A nanobody against a periplasmic mercury ion-binding protein

The target was a periplasmic mercury ion-binding protein from Alphaproteobacteria, or possibly one domain of it. Its site combined loops and neighbouring helix and strand residues, offering acidic side chains, aromatic rings and exposed backbone.

Target sequence: MAAPQQARIEVSELFCPSCPLIAAQAVKSIDSVEIIEGDYDQDAETIVFLVSFDDAVTNAEEIADAPFEYGYPGRVLEMLTGS

Starting nanobody: QVQLVESGGGLVQAGGSLRLSCAASGRTDSIFFMGWFRQAQGKEREFVATIRIKRGRTYYTNSVKGRFTISRDDATNTVYLQMNSLKPEDTAIYYCAAIIGPHGYGPFREEAYDYWGQGTQVTVSS

Structure prediction before any mutation:
Amino acid sequence: MAAPQQARIEVSELFCPSCPLIAAQAVKSIDSVEIIEGDYDQDAETIVFLVSFDDAVTNAEEIADAPFEYGYPGRVLEMLTGS
Amino acid sequence: QVQLVESGGGLVQAGGSLRLSCAASGRTDSIFFMGWFRQAQGKEREFVATIRIKRGRTYYTNSVKGRFTISRDDATNTVYLQMNSLKPEDTAIYYCAAIIGPHGYGPFREEAYDYWGQGTQVTVSS
Repeated sequence: MAAPQQARIEVSELFCPSCPLIAAQAVKSIDSVEIIEGDYDQDAETIVFLVSFDDAVTNAEEIADAPFEYGYPGRVLEMLTGS
Repeated sequence: QVQLVESGGGLVQAGGSLRLSCAASGRTDSIFFMGWFRQAQGKEREFVATIRIKRGRTYYTNSVKGRFTISRDDATNTVYLQMNSLKPEDTAIYYCAAIIGPHGYGPFREEAYDYWGQGTQVTVSS
């Protein structure tokens, strides 16, 4: 079994109290994705998720695009090389 | 209350350019975003571009990246959409819209926008 891939995903323009929760919901909706941690910066209105995923199922760009369903910009900040 | 008035639409040949304007009036000091959506005949309205007021960050739908530029003039509370290299597929009614309050949607979704202009027609002939 290969180890899951990891990436840091930034979601921006979280200008409302519920926005970070909506962003998390969008990211978690992608198959195989687990959020390991989130680093919310209220002043910058961003959250950075550390996620794990199965690269046979999805990829970091698809995960970063998931918040677009709710209208939030997302991007991959970095890929973490495997274990 | 915010009022939005679009102008600058018209007929243009493919490869040409137009600049749309959206003048905001009323209680404009609380606007978070101003942006553009478009609706082609028989299609759903779609996101084109938006700008975060005060921070200046801009966002574009993929089909217009590199061709369209959104900008603002704070002195006149006006947002512009410079449309270059126009294609027949860009033919639509273009709507200006503004986000005043948080709604749990981000700026790429029309549901986030509280106020809308009347629309201005852009027609690109081949």

Nothing here was measured experimentally; all structures and effects on binding are computed predictions. Numbering is sequential along each chain and follows no antibody scheme.

Initially, the nanobody's CDR1 lay against target Glu13 and Phe15, its CDR2 faced target Glu13 and Asp43 to Glu45, and its CDR3 reached target Phe15, Cys16 and the stretch from Phe68 to Pro73. Each trial mutated the baseline, the best design so far. Mutated residues always belong to the nanobody, and their contact partners to the target.

Trial 1 was F108I+R109Y in CDR3. Phe108 had packed against Phe68, Gly71, Tyr72 and Pro73, with a backbone hydrogen bond to Gly71, while Arg109 touched Tyr70 and Gly71 and bonded to the Glu69 backbone. The pair underperformed in silico and was dropped. No reliable pose emerged, and neither mutation could be singled out.

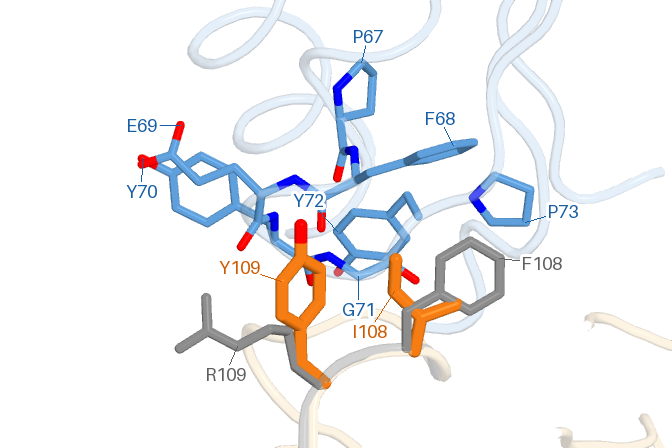
F108I+R109Y overlaid on the baseline pose near target Phe68 to Pro73, with old side chains gray, new ones orange and target residues blue. Only one of the repeated predictions is pictured each time, with dashes for its possible hydrogen bonds; only those that persist from model to model count as bonds in the text.

Trial 2 combined F33Y in CDR1 with R57N in CDR2. Phe33 had rested on Glu13 and Phe15, whereas Arg57 only grazed Glu13. The variant outperformed the baseline in silico and replaced it. Both new residues hydrogen-bonded to Glu13, and Tyr33 kept the ring packing, although nanobody Arg52 lost its salt bridge to Glu13. Well-placed neutral donors may suit this carboxylate better than nearby positive charge.

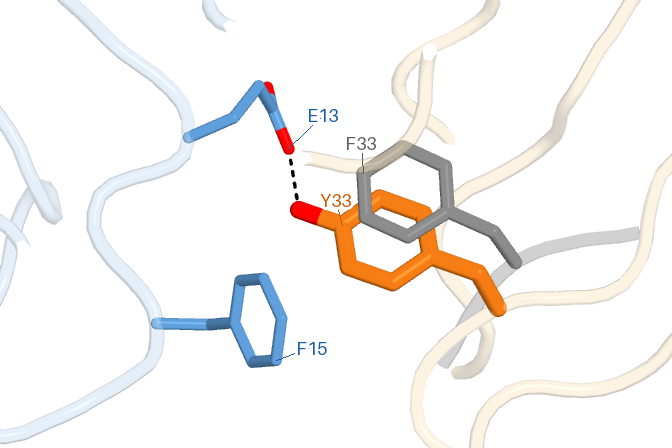
F33Y beside target Glu13 and Phe15.

Trial 3, F108L, replaced the ring lying against Phe68, Gly71, Tyr72 and Pro73. It was predicted to be highly advantageous and was carried forward. Leu108 gave up Tyr72 but retained the other contacts, including the backbone bond to Gly71. Nanobody Arg109 now packed against Glu69 instead of bonding to its backbone. The smaller aliphatic side chain probably fitted more comfortably, though the contacts alone do not explain so large a gain.

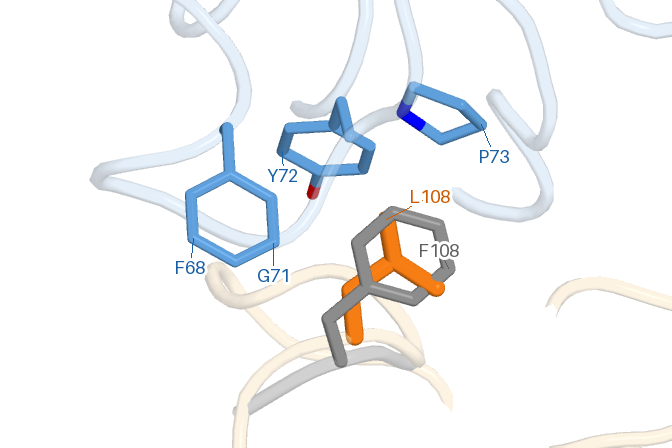
F108L among target Phe68, Gly71, Tyr72 and Pro73.

Trial 4, R109G, removed a side chain that lay along Glu69, Tyr70 and Gly71. It underperformed in silico and was not kept. Gly109 made only glancing contact with Gly71, suggesting that the lost packing mattered, perhaps along with added loop flexibility.

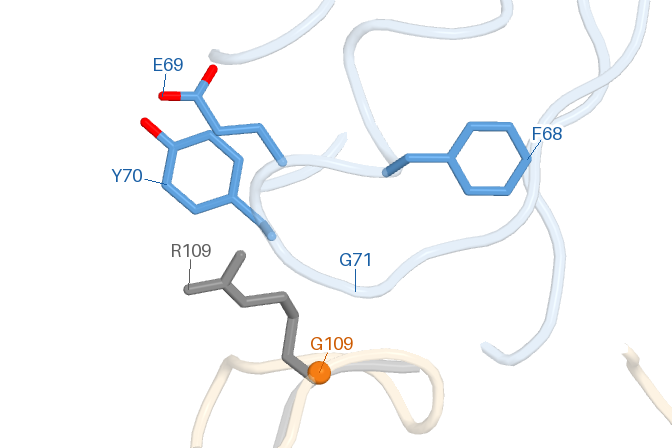
R109G beside target Phe68 to Gly71.

In trial 5, G104P changed a CDR3 glycine that just brushed Ile22 and Tyr72. The mutation was predicted to be damaging and was discarded. Yet the Pro104 backbone hydrogen-bonded to Tyr72, and nanobody Arg109 regained its bond to Glu69. Proline's restricted geometry may have cost more than these bonds returned.

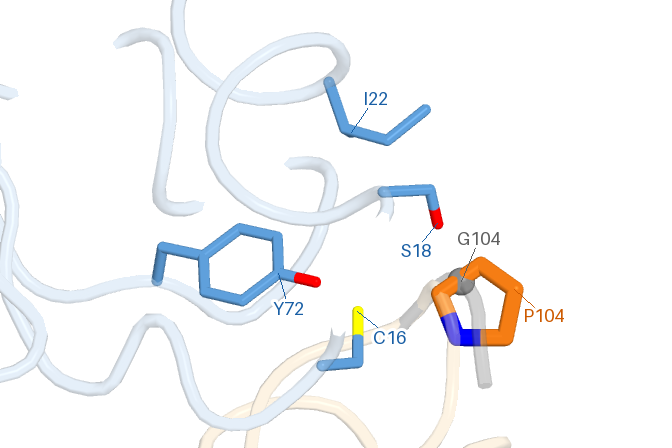
G104P near target Cys16, Ser18, Ile22 and Tyr72.

Trial 6 tested Y33I+R109N. Tyr33 had bonded to Glu13 and leaned on Phe15, and Arg109 had covered Glu69 to Gly71. The variant underperformed greatly in silico, leaving the baseline unchanged. It could not be placed with confidence. Isoleucine lacks the ring and hydroxyl, and asparagine lacks arginine's reach, so either could have contributed.

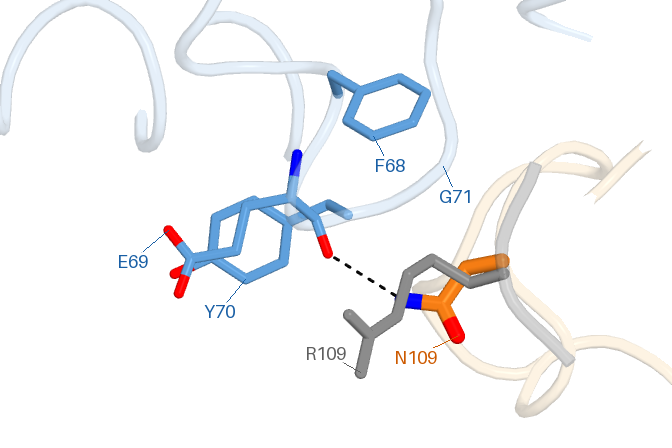
R109N beside target Phe68 to Gly71.

Trial 7, G106S, added a small side chain where the CDR3 backbone hydrogen-bonded to that of Tyr70. This was predicted to be severely damaging and was rejected. No dependable pose remained. The close approach of the backbones may leave no room for a side chain, or may require a conformation that glycine adopts most easily.

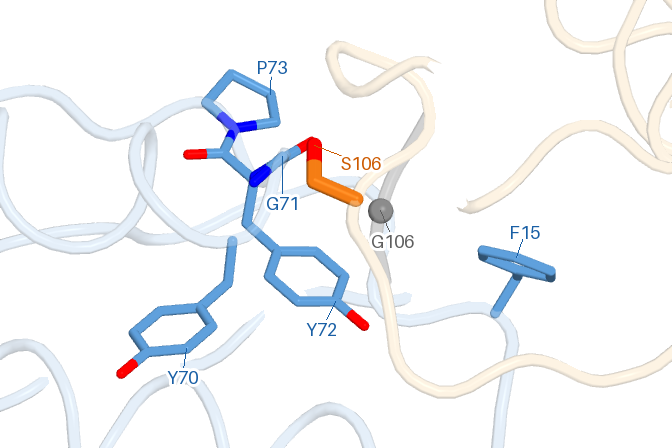
G106S overlaid on the baseline pose near target Phe15 and Tyr70 to Pro73.

Trial 8, P107K, altered the adjacent proline, which rested against Glu13. It underperformed by a wide margin in silico and was set aside. Although lysine might seem a natural partner for glutamate, the pose became uncertain. The proline ring plausibly held the loop in shape for the backbone bonds on either side.

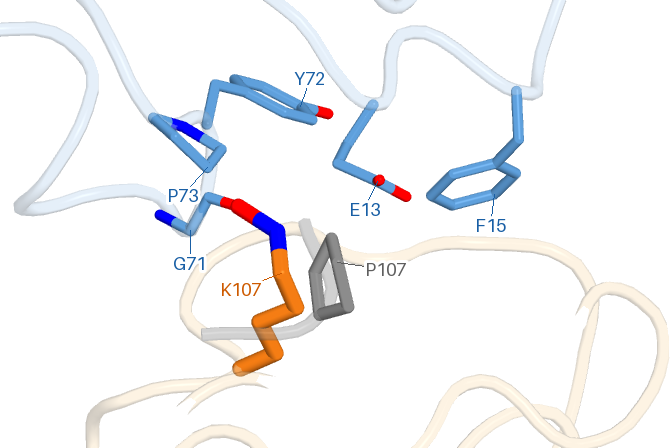
P107K near target Glu13, Phe15 and Gly71 to Pro73.

Trial 9 made P102F+G106H in CDR3. Pro102 had contacted Phe15 and Cys16, and Gly106 had bonded to the Tyr70 backbone. The pair was predicted to be very damaging, so the baseline stood. There was no trustworthy pose to inspect. Losing Gly106 could have sufficed, judging by the serine variant, which left the effect of Phe102 unknown.

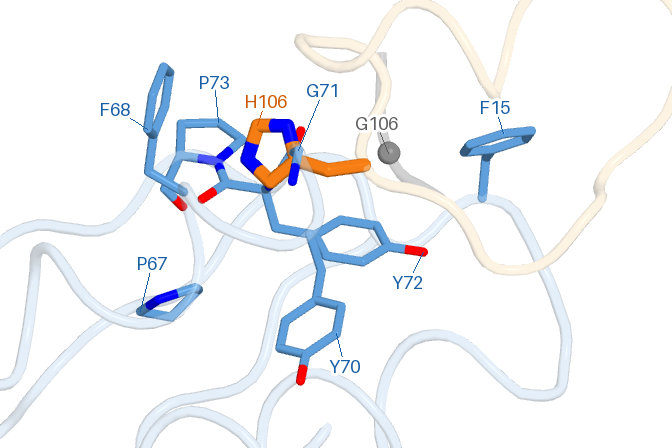
G106H overlaid on the baseline pose near target Phe15, Tyr70 and Gly71.

Trial 10 was R55K+G101N. Arg55 in CDR2 had formed a salt bridge with Glu45 and a hydrogen bond to the Asp43 backbone, while Gly101 in CDR3 had no persistent partner. The combination outperformed the baseline in silico and was adopted. Lys55 preserved those interactions, and Asn101 likewise made no lasting contact. The contacts therefore did not explain the gain, which could have come from either mutation.

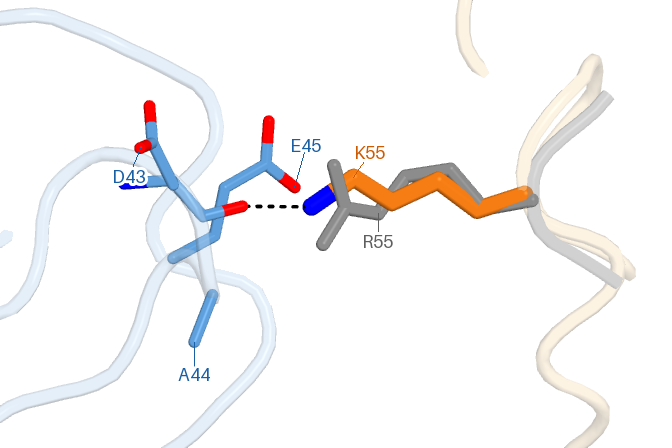
R55K beside target Asp43, Ala44 and Glu45.

Trial 11, R109F, put an aromatic ring in place of the arginine lying along Glu69, Tyr70 and Gly71. It underperformed heavily in silico and was dropped. Phe109 only skimmed those residues. Together with the glycine result, this suggested that the surface suits a long, flexible side chain, possibly helped by positive charge near target Glu69.

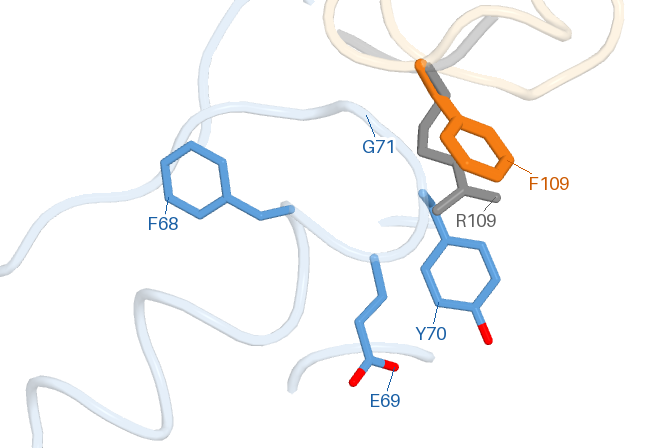
R109F beside target Phe68 to Gly71.

Trial 12 introduced R52G+I99H. Arg52 in CDR2 had made a salt bridge with Glu45, and Ile99 in CDR3 had touched Phe15. Predicted to be strongly damaging, the pair was not retained. Gly52 had no stable contact, and although His99 still met Phe15, nanobody Pro102 lost its packing against Phe15 and Cys16. Both the missing charge pair and the disturbed packing may have mattered.

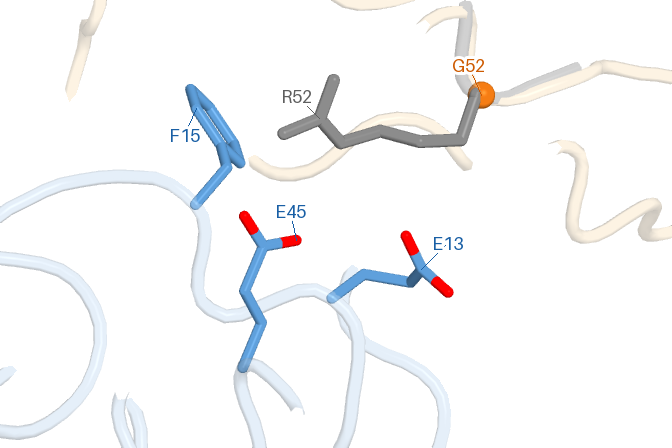
R52G near target Glu13, Phe15 and Glu45.

Trial 13 tested G104I+L108D. In this baseline the Gly104 backbone bonded to Tyr72, and Leu108 sat against Phe68, Gly71 and Pro73. The variant greatly underperformed in silico and was discarded. Its placement was unresolved, but a carboxylate on a nonpolar patch and a branched residue replacing glycine were both plausible liabilities.

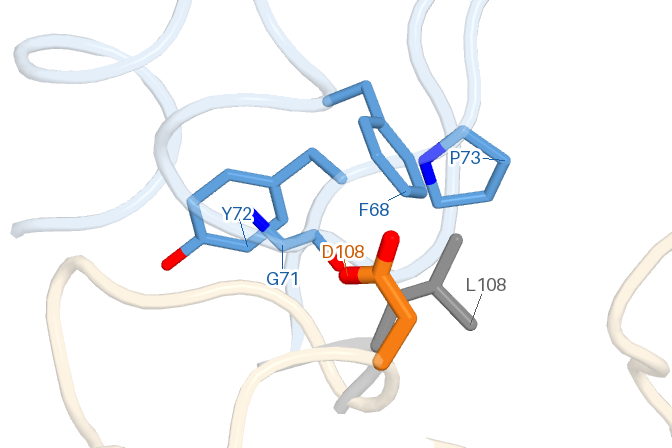
L108D overlaid on the baseline pose among target Phe68, Gly71, Tyr72 and Pro73.

Trial 14, Y105N+G106M, changed neighbours that engaged Tyr70, Tyr105 through packing and Gly106 through its backbone. It was predicted to be severely damaging and was rejected. No convincing pose was found. This again fitted a need for glycine at position 106, although the lost ring could also have counted.

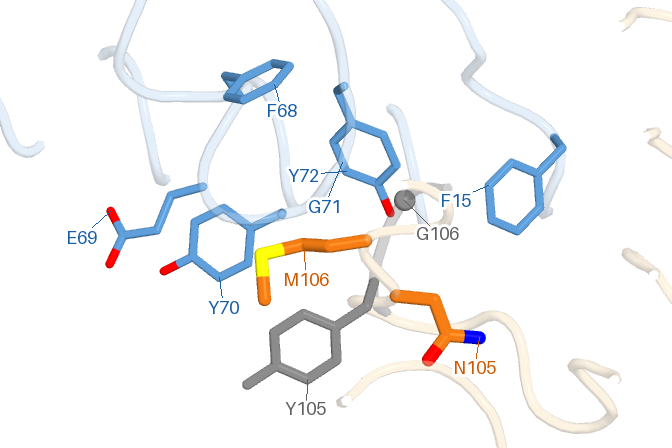
Y105N+G106M near target Phe15 and Phe68 to Tyr72.

Trial 15 gave the same partners of target Tyr70 different chemistry with Y105L+G106E. In silico the variant underperformed by far, and the baseline remained. Keeping position 105 hydrophobic did not secure a reliable pose, perhaps because Glu106 brought bulk and charge to a close backbone contact.

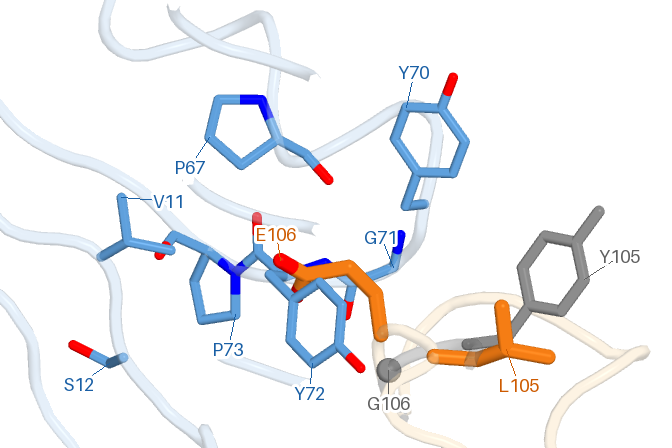
Y105L+G106E overlaid on the baseline pose near target Ser12 and Tyr70 to Pro73.

Trial 16 was P102L+L108R. Pro102 had lain against Phe15 and Cys16, and Leu108 against Phe68, Gly71 and Pro73. The pair was predicted to be highly damaging and was not kept. With the pose uncertain, the cause could only be inferred: charge on the nonpolar patch, a loop loosened by losing proline, or both.

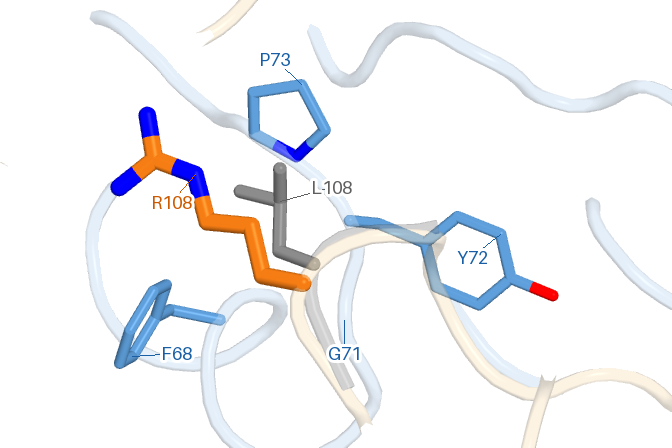
L108R overlaid on the baseline pose among target Phe68, Gly71, Tyr72 and Pro73.

Trial 17, Y33F+K55R, restored starting residues where Tyr33 bonded to Glu13 and Lys55 engaged Asp43 and Glu45. It underperformed sharply in silico and was dropped. Phe33 kept its packing but lost the hydrogen bond, while Arg55 added a bond to the Ala44 backbone and nanobody Arg52 recovered its salt bridge with Glu13. The result was consistent with a valuable Tyr33 hydroxyl, though a preference for Lys55 could also account for it.

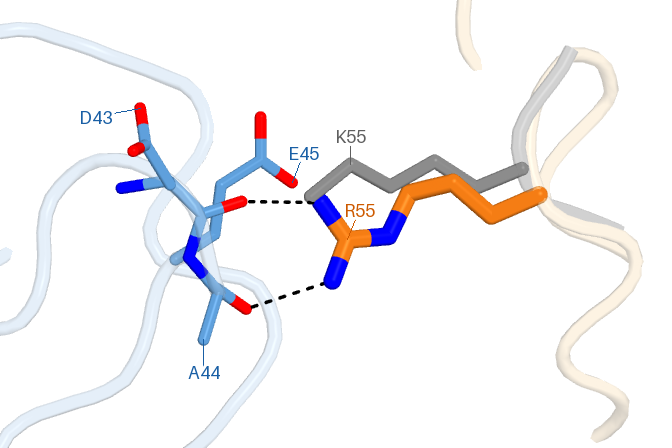
K55R beside target Asp43, Ala44 and Glu45.

Trial 18 made G104P+L108F, where Gly104 had bonded to Tyr72 and Leu108 had covered Phe68, Gly71 and Pro73. The combination was predicted to be very damaging and was rejected. Pro104 kept the backbone bond and Phe108 reached Tyr72, but nanobody Tyr105 lost its packing with Tyr70, and nanobody Arg109 traded packing on Glu69 for a hydrogen bond. A stiffer loop carrying a larger ring probably seated less well, in keeping with the single mutations at these positions.

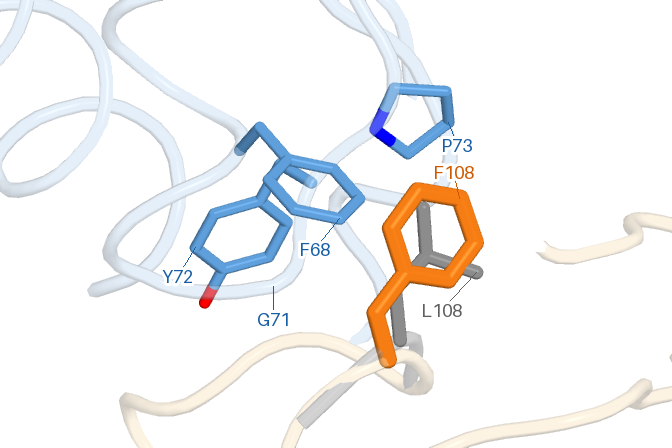
L108F among target Phe68, Gly71, Tyr72 and Pro73.

The best design overall came from trial 10. It carried F33Y+R55K+R57N+G101N+F108L and far outperformed the starting nanobody in silico, with a confidently predicted interface.

Final nanobody: QVQLVESGGGLVQAGGSLRLSCAASGRTDSIFYMGWFRQAQGKEREFVATIRIKKGNTYYTNSVKGRFTISRDDATNTVYLQMNSLKPEDTAIYYCAAIINPHGYGPLREEAYDYWGQGTQVTVSS

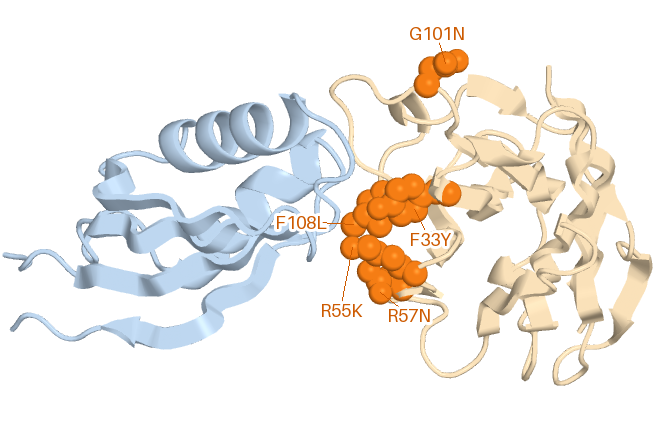
The final complex, with the target pale blue, the nanobody pale orange and side chains that differ from the start as orange spheres.

On the acidic side of this target, the predictions favored neutral hydrogen-bond donors around target Glu13, supplied by nanobody Tyr33, Asn57 and Tyr59, and positive charge at target Glu45, supplied by nanobody Arg52 and Lys55. Target Phe15 was covered by the aromatic and aliphatic side chains of nanobody Phe32, Tyr33, Ile99 and Pro102. None of these positions was mutated alone, so their individual weights remain uncertain.

Along target Phe68 to Pro73, the predictions favored a CDR3 with glycine at 104 and 106, proline at 107, a medium-sized aliphatic residue such as leucine at 108 and a long arginine at 109, with nanobody Tyr105 resting on target Tyr70. They argued against adding a side chain at 106, putting proline at 104 or lysine at 107, placing a ring or probably a charge at 108, and making 109 short or aromatic. Preserving this loop's close backbone fit appeared to matter more than adding contacts.